# Antibody Fv variants against a GCN5-related N-acetyltransferase

The target is a GCN5-related N-acetyltransferase from Eggerthellaceae.

Target sequence: MTCDPSTPTIREATQQDAAAIARLAEDAGMGTLTPRGTSYVALDGDRIVGFIRIVEAEGDRYVSPIVVDPQARRLGVGRALMQDARTRYGALLFVARGPAVPFYTALGCEQVERERISPDLGEDCDTCPDFAACRPVPMIYR

Starting Fv, numbered sequentially along each chain: VH: QVQLKQSDAELVKPGASVKISCKASGYNFTKRSMHWVKQKPEQGLDWIGYIYPKNDKTKYNEKFKDKVTLTADKSSSTASMHLNSLTSEDSAVYFCKRYIRDELYWGQGTTLTVSS VL: DILMTQSHKFMSTSVGDRVSITCKASQDVFRTLAWYQQKPGRSPKVLIYSASNRNTGVPDRFTGSGSGTDFTLTISNVQSEDLTDYFCQQSIPWPTTFGVGTKLELK

Predicted starting complex, target first:
Amino acid sequence: MTCDPSTPTIREATQQDAAAIARLAEDAGMGTLTPRGTSYVALDGDRIVGFIRIVEAEGDRYVSPIVVDPQARRLGVGRALMQDARTRYGALLFVARGPAVPFYTALGCEQVERERISPDLGEDCDTCPDFAACRPVPMIYR
Amino acid sequence: QVQLKQSDAELVKPGASVKISCKASGYNFTKRSMHWVKQKPEQGLDWIGYIYPKNDKTKYNEKFKDKVTLTADKSSSTASMHLNSLTSEDSAVYFCKRYIRDELYWGQGTTLTVSS
Amino acid sequence: DILMTQSHKFMSTSVGDRVSITCKASQDVFRTLAWYQQKPGRSPKVLIYSASNRNTGVPDRFTGSGSGTDFTLTISNVQSEDLTDYFCQQSIPWPTTFGVGTKLELK
Repeated sequence: MTCDPSTPTIREATQQDAAAIARLAEDAGMGTLTPRGTSYVALDGDRIVGFIRIVEAEGDRYVSPIVVDPQARRLGVGRALMQDARTRYGALLFVARGPAVPFYTALGCEQVERERISPDLGEDCDTCPDFAACRPVPMIYR
Repeated sequence: QVQLKQSDAELVKPGASVKISCKASGYNFTKRSMHWVKQKPEQGLDWIGYIYPKNDKTKYNEKFKDKVTLTADKSSSTASMHLNSLTSEDSAVYFCKRYIRDELYWGQGTTLTVSS
Repeated sequence: DILMTQSHKFMSTSVGDRVSITCKASQDVFRTLAWYQQKPGRSPKVLIYSASNRNTGVPDRFTGSGSGTDFTLTISNVQSEDLTDYFCQQSIPWPTTFGVGTKLELK
């Protein structure tokens, strides 16, 4: 995208990105991510400003997680990561925090039944440290 | 073709235990969670819980936690629900169900009658 | 637990009429609300998911609307096969919960 300087570059993560990804995940309160799925990083110049991890469970593809550097929120990083992943994988399932539902709805995601979400993902909002504020909403990006 | 076939209707006495089964075919049973629902004619439906056959992970509605035990047998692709200490309040139709992609599949239902 | 209330246990209608069945959630469930149809002796069939999305094979005469706490299933041009039970379900938190149902009867 040559005419839109606010569109970050997205690529598959390499082992060299592991420290940046771990730092973003830890800063977002997620602790250590299990070695699972495939991650993609968003870049602003040389700086990693976000990542998305796609995992497979019960025959479906999941966003688990997506993390954006708070200082880069104005750069459309979340939208870019979601759109890129949807292009690579087709439909994506995920659980949004309640406050993020408007963002995903504007992106074109739909809400789905809780039963669509696989227990094979490990983490769910039942074990989230801020569960009372989380208010999980299952969604699909078709 | 996805199919969920449940065991036959049961007539049992209060205080007894019963096992209701749900045999799955047409999909990978091991990699898909199975949900159970209770239906009483005048009280509607209650979600009971699920079991994930891959690792036997379960989740129960608190109101059924002490009544119900869910199990899965991967070799026969069969999920089972065990109900203990039966009372007349347990008389209902019980369904297994499962989403496969965007489609929701139900078993045909198993009627349990608890009568002295 | 989120209580799902259908205020009318029974509703009378005639073939060809328009009828609206309501469902109220005790808390905001956003648009994560499904409507089911169930005929006697059969398992439930999903009609509407995500408050307003018609499931595959469901006739155009079935319409869902609402969000938050107040939801409506509208059946236009009622057919004889529509004279059966309808109930709603929320599926935001565990446990997912259901309305007790509304039976649609011939006037």

Every structure and outcome here comes from prediction, and none has been measured.

## Heavy-chain loops and CDR-L3

H:Y52E, in CDR-H2, ranks lower than the starting design, which remains the template (H: and L: mark the binder's heavy and light chains, and target residues have no prefix). An aromatic ring gives way to a flexible acid. Neither version docks reliably, so no contact can explain the drop.

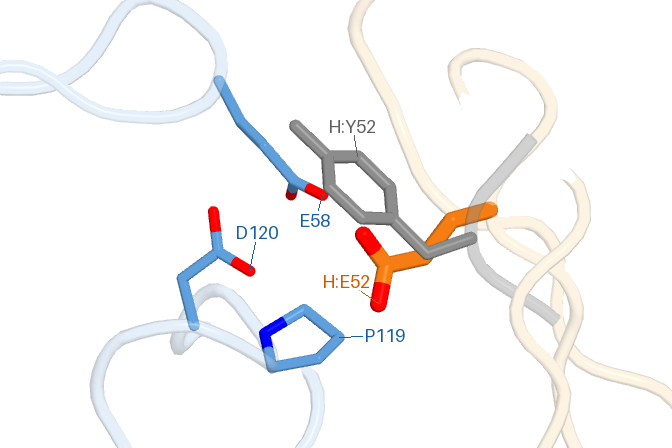
H:Y52E with the old side chain in gray, the new one in orange, and target residues Glu58, Pro119 and Asp120 in blue. Each close-up shows one of several predicted models, with close polar atoms joined by dashes; the text follows the consensus of the predictions, so the two can differ.

L:S91N, in CDR-L3, ranks about level with the template and is not kept. The small hydroxyl becomes a somewhat larger neutral amide. The placement of the Fv is uncertain before and after, so the tie says little about what this position prefers.

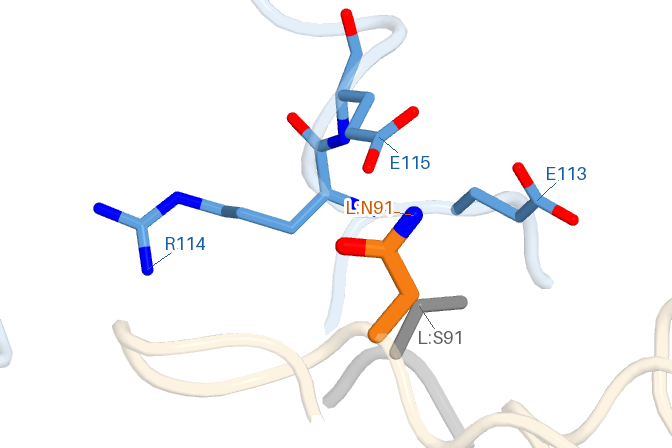
L:S91N beside target residues Glu113, Arg114 and Glu115.

In CDR-H1, H:S33M is predicted to be tolerated, with no gain. The longer, hydrophobic methionine leaves the complex as poorly defined as it is with serine, and the template stays the same.

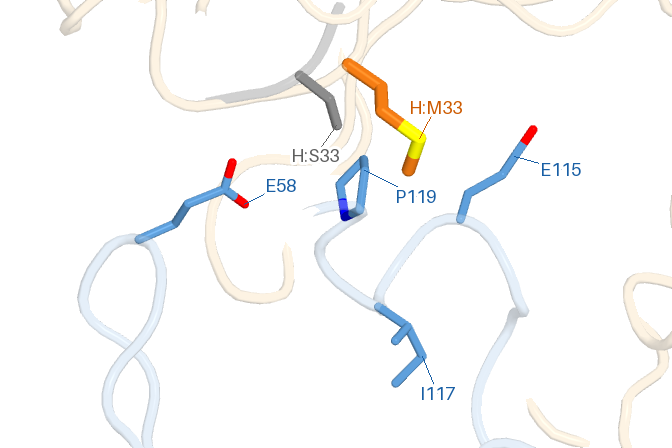
H:S33M with target residues Glu58, Glu115, Ile117 and Pro119.

With H:D102T in CDR-H3, the design ranks lower. Threonine removes a negative charge and adds a branch next to the backbone. Either could matter, but there are no dependable contacts on either side of the comparison. Aspartate stays.

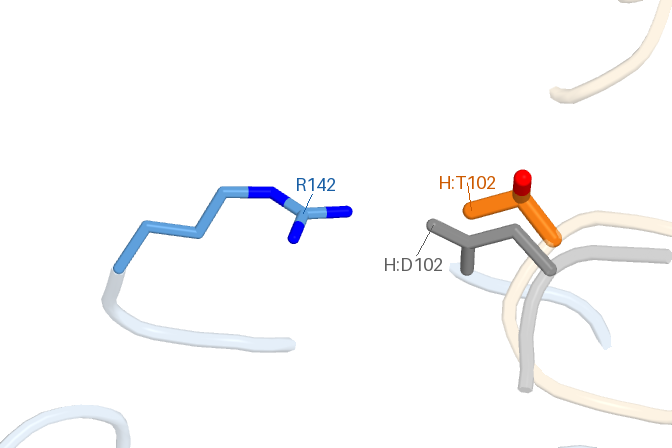
H:D102T near target Arg142, with the template superimposed on the variant's pose.

L:P93L, in CDR-L3, is predicted to be advantageous and becomes the template. Where the proline design has no settled position on the target, this variant docks with L:Leu93 against Phe131 and Pro136. Leucine suits these nonpolar rings, and removing proline also frees the loop backbone. The gain may come from either effect.

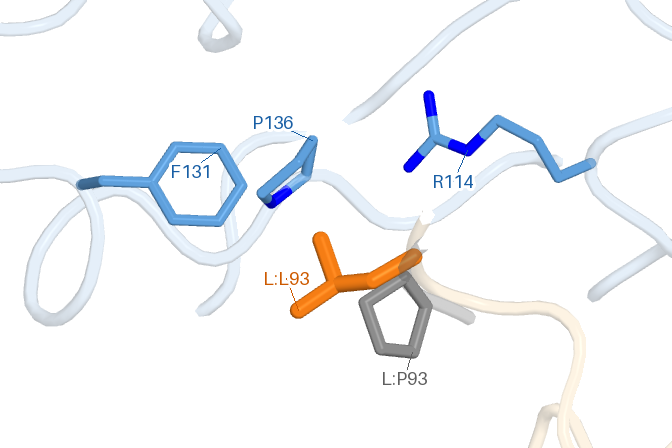
L:P93L with target residues Arg114, Phe131 and Pro136.

## The light-chain surface

L:T32V, in CDR-L1, ranks much higher and is carried forward with L:P93L. L:Thr32 makes hydrogen bonds to Gln111, one of them through its backbone. L:Val32 makes neither and only grazes Gln111, Val112, Glu113 and Val137. Elsewhere, L:Ile92 loses its packing against Val137, and L:Leu93 loses Pro136.

These contacts do not account for so large a gain. Valine has nearly the shape of threonine, with a methyl in place of the hydroxyl, so it may be easier to shield from water or may let the neighboring loops settle differently.

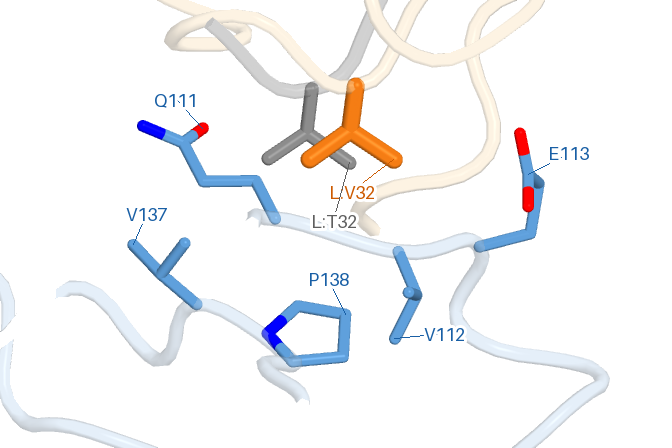
L:T32V among target residues Gln111, Val112, Glu113, Val137 and Pro138.

Also in CDR-L1, L:F30L is predicted to be damaging. The L:Phe30 ring lies across Gly98 and Val101 of a target helix and reaches Arg135 and Val137, whereas leucine retains only Val137. Both side chains are hydrophobic, which suggests that the breadth of the ring is what matters on this patch. The template keeps phenylalanine.

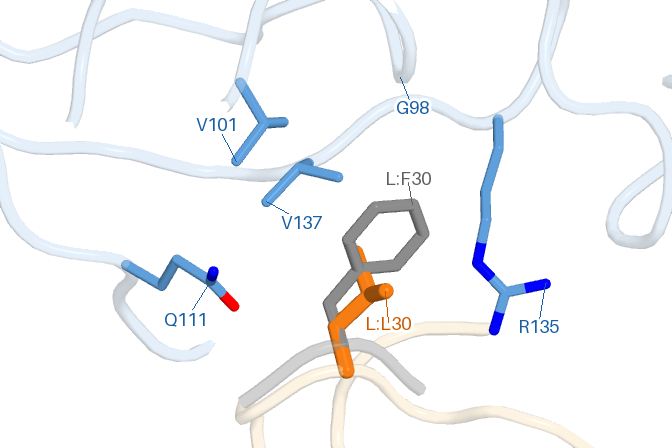
L:F30L with target residues Gly98, Val101, Arg135 and Val137.

The CDR-L3 mutation L:S91D ranks far lower and is dropped. In the template, L:Ser91 rests against Glu113 and forms a backbone-to-backbone hydrogen bond with Arg114. With aspartate, the Fv no longer docks reliably. A likely cause is that this close backbone approach would put the new carboxylate beside that of Glu113.

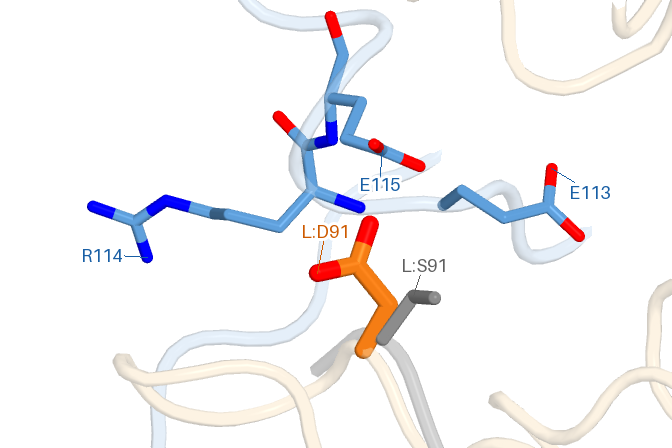
L:S91D superimposed on the template's pose, with target residues Glu113, Arg114 and Glu115.

## CDR-H3

H:D102E leaves the ranking essentially unchanged. H:Asp102 forms salt bridges with Arg116 and Arg142, and glutamate keeps both. The long, flexible arginines can presumably accommodate an extra methylene as long as the charge remains. The mutation is not adopted.

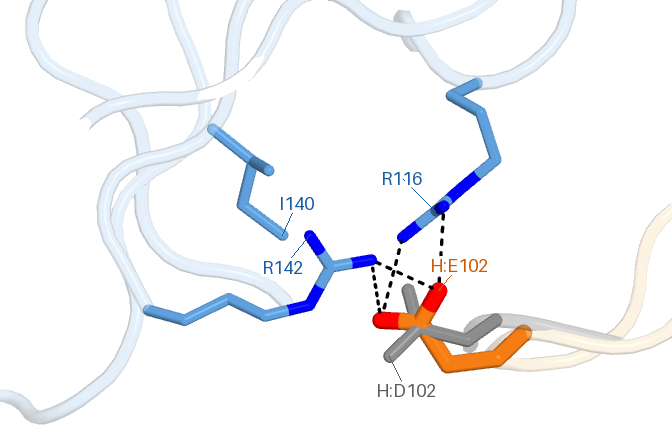
H:D102E with target residues Arg116, Ile140 and Arg142.

The charge reversal H:R98E is predicted to be tolerated, ranking about level with the template. H:Arg98 only brushes Glu115, and glutamate has no consistent target partner. Meanwhile L:Ser91 gains a hydrogen bond to Glu115, and L:Phe30 loses its contact with Arg135. The position seems peripheral, or these small shifts may cancel. Arginine is retained.

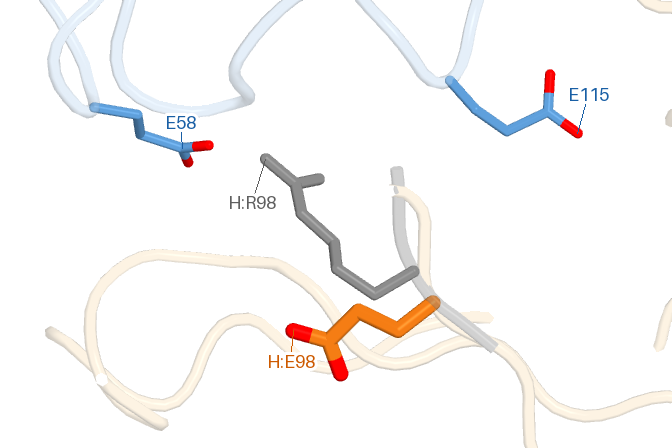
H:R98E with target residues Glu58 and Glu115.

Next, H:D102I ranks lower and is set aside. The salt bridges to Arg116 and Arg142 disappear, isoleucine finds no lasting contact, and the Fv sits differently on the target. Together with the tie for glutamate and the earlier drop for threonine, this points to a preference for negative charge. Both uncharged replacements are also beta-branched, so shape may contribute.

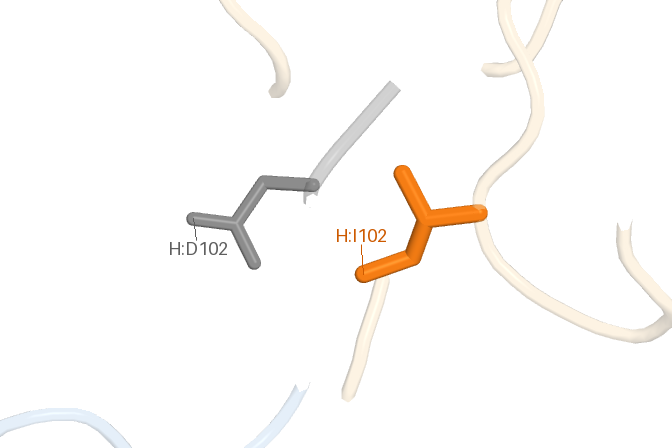
H:D102I with the template superimposed on the variant's pose and no target residue near enough to draw.

## Around the target segment from Gln111 to Glu115

L:S50H, in CDR-L2, is predicted to be severely damaging. L:Ser50 hydrogen-bonds to the backbone of Gln111 in a target loop, while the histidine variant has no well-defined complex. A serine must sit close to make such a bond, and there is probably too little room for an imidazole ring. Serine stays.

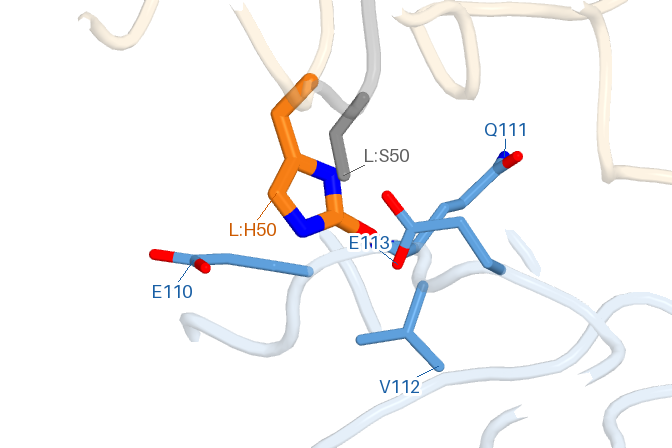
L:S50H with target residues Glu110, Gln111, Val112 and Glu113.

At the base of CDR-H3, H:K97H ranks far below the template and is discarded. H:Lys97 forms a salt bridge with Glu115, and docking becomes uncertain once it is replaced. Histidine is shorter and mostly uncharged at neutral pH, so it probably cannot sustain that pairing. The contrast with the tolerant H:Arg98 next door suggests that a charge matters most where it has a definite partner.

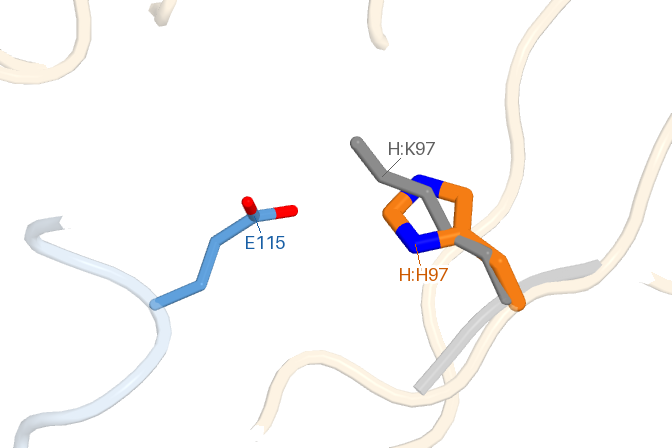
H:K97H superimposed on the template's pose, with target Glu115.

For L:R31N, in CDR-L1, the ranking hardly moves. Arginine and asparagine both lean on Gln111 and hydrogen-bond to it through their own backbone. That bond needs no particular side chain, which may explain why length and charge can be given up here. The template is unchanged.

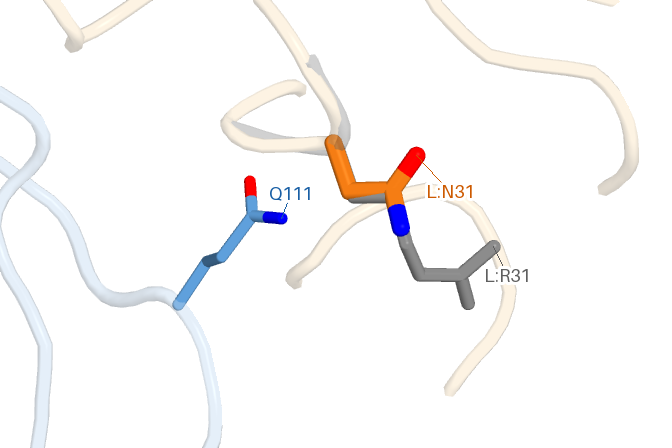
L:R31N beside target Gln111.

L:S91E, in CDR-L3, is predicted to be strongly damaging and is not kept. Serine's contact with Glu113 and its backbone bond to Arg114 give way to a complex with no reliable arrangement. The longer acid fares much as aspartate does, consistent with repulsion from Glu113, crowding, or both.

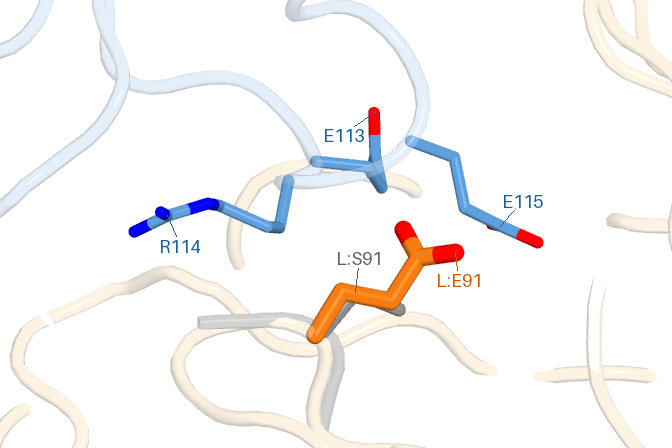
L:S91E overlaid on the template's pose, with target residues Glu113, Arg114 and Glu115.

At the same position, L:S91W ranks much lower. Tryptophan leaves serine's partners, Glu113 and Arg114, and lies against target Thr32 and Thr34 in a different docking arrangement. Since it carries no charge, bulk alone appears enough to disrupt the site. The earlier tie for asparagine comes from a design without a defined interface, so it does not show that there is spare room. Serine is retained.

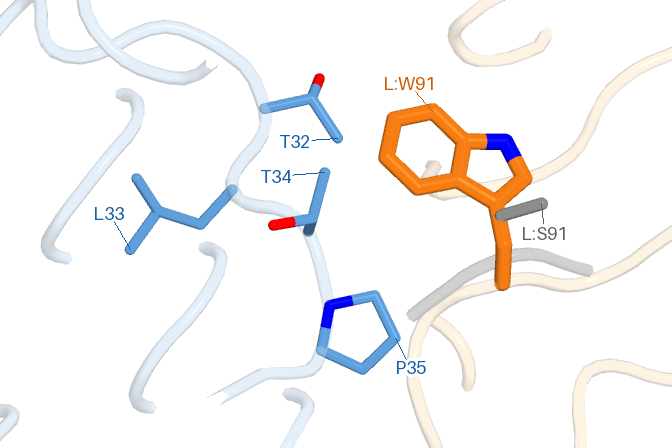
L:S91W with target residues Thr32, Leu33, Thr34 and Pro35, and the template superimposed on the variant's pose.

Further along CDR-L3, L:W94Y ranks higher and becomes the template. Tryptophan and tyrosine both lie against Arg114 and Glu115 in a helical stretch of the target, so the contact partners do not explain the gain. The smaller ring with its polar hydroxyl may simply fit this charged surface better.

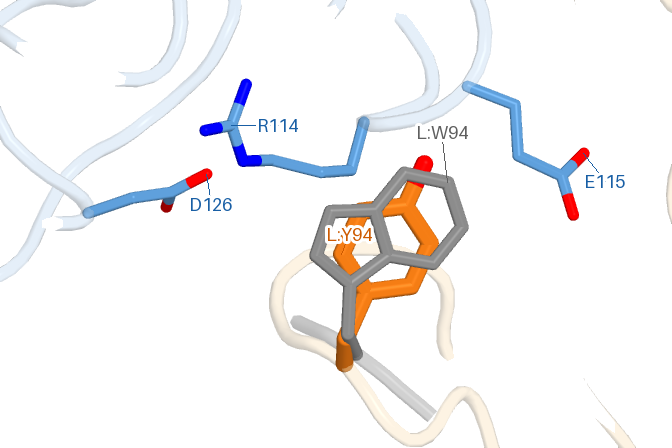
L:W94Y with target residues Arg114, Glu115 and Asp126.

## The whole interface

The best design is L:T32V/L:P93L/L:W94Y. It ranks far higher than the starting Fv, and its interface is predicted with confidence.

Final Fv: VH: QVQLKQSDAELVKPGASVKISCKASGYNFTKRSMHWVKQKPEQGLDWIGYIYPKNDKTKYNEKFKDKVTLTADKSSSTASMHLNSLTSEDSAVYFCKRYIRDELYWGQGTTLTVSS VL: DILMTQSHKFMSTSVGDRVSITCKASQDVFRVLAWYQQKPGRSPKVLIYSASNRNTGVPDRFTGSGSGTDFTLTISNVQSEDLTDYFCQQSILYPTTFGVGTKLELK

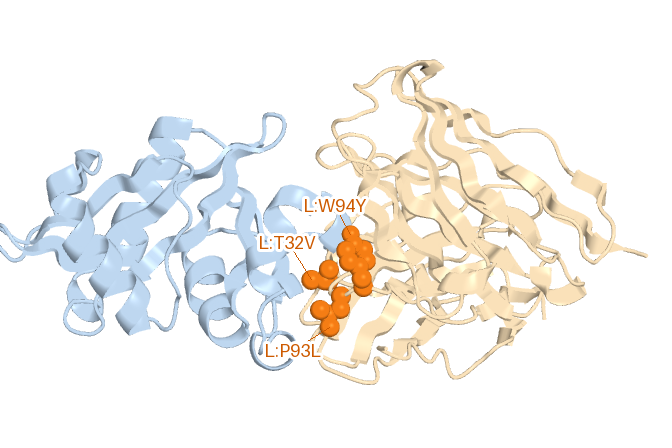
The final complex, with the target in pale blue, the binder in pale orange, and side chains that differ from the start as orange spheres.

The predictions favor a binder that follows the target segment from Gln111 to Arg116 closely, with small residues where it meets the target backbone. L:Ser50 bonds to the main chain of Gln111, and L:Ser91 to that of Arg114. L:Arg31 engages Gln111 through its own backbone, a role asparagine also fills. Around these positions, the preferred residues are a broad aromatic at L:Phe30 to cover Gly98, Val101 and Val137, and tyrosine over tryptophan at L:Tyr94. L:Val32 and L:Leu93 are favored over threonine and proline although neither is a main contact in the final model, so they may help by shaping their loops.

On the heavy chain, the predictions favor complementary charge: a long basic side chain at H:Lys97 for Glu115, and either acid at H:Asp102, which pairs with Arg142 in the final model. That model also has H:Tyr99 against Glu113, Glu115 and Arg116, H:Tyr50 and H:Tyr52 against Pro119, and salt bridges from H:Arg32 to Asp60 and from H:Lys54 to Asp120. No variant tests these in a reliably docked design.

The changes to avoid, by the same predictions, are an acid or a large ring at L:Ser91, histidine at L:Ser50 or H:Lys97, leucine in place of the L:Phe30 ring, and an uncharged, branched residue at H:Asp102. Glutamate at H:Tyr52 is also disfavored, though that evidence comes only from the starting design.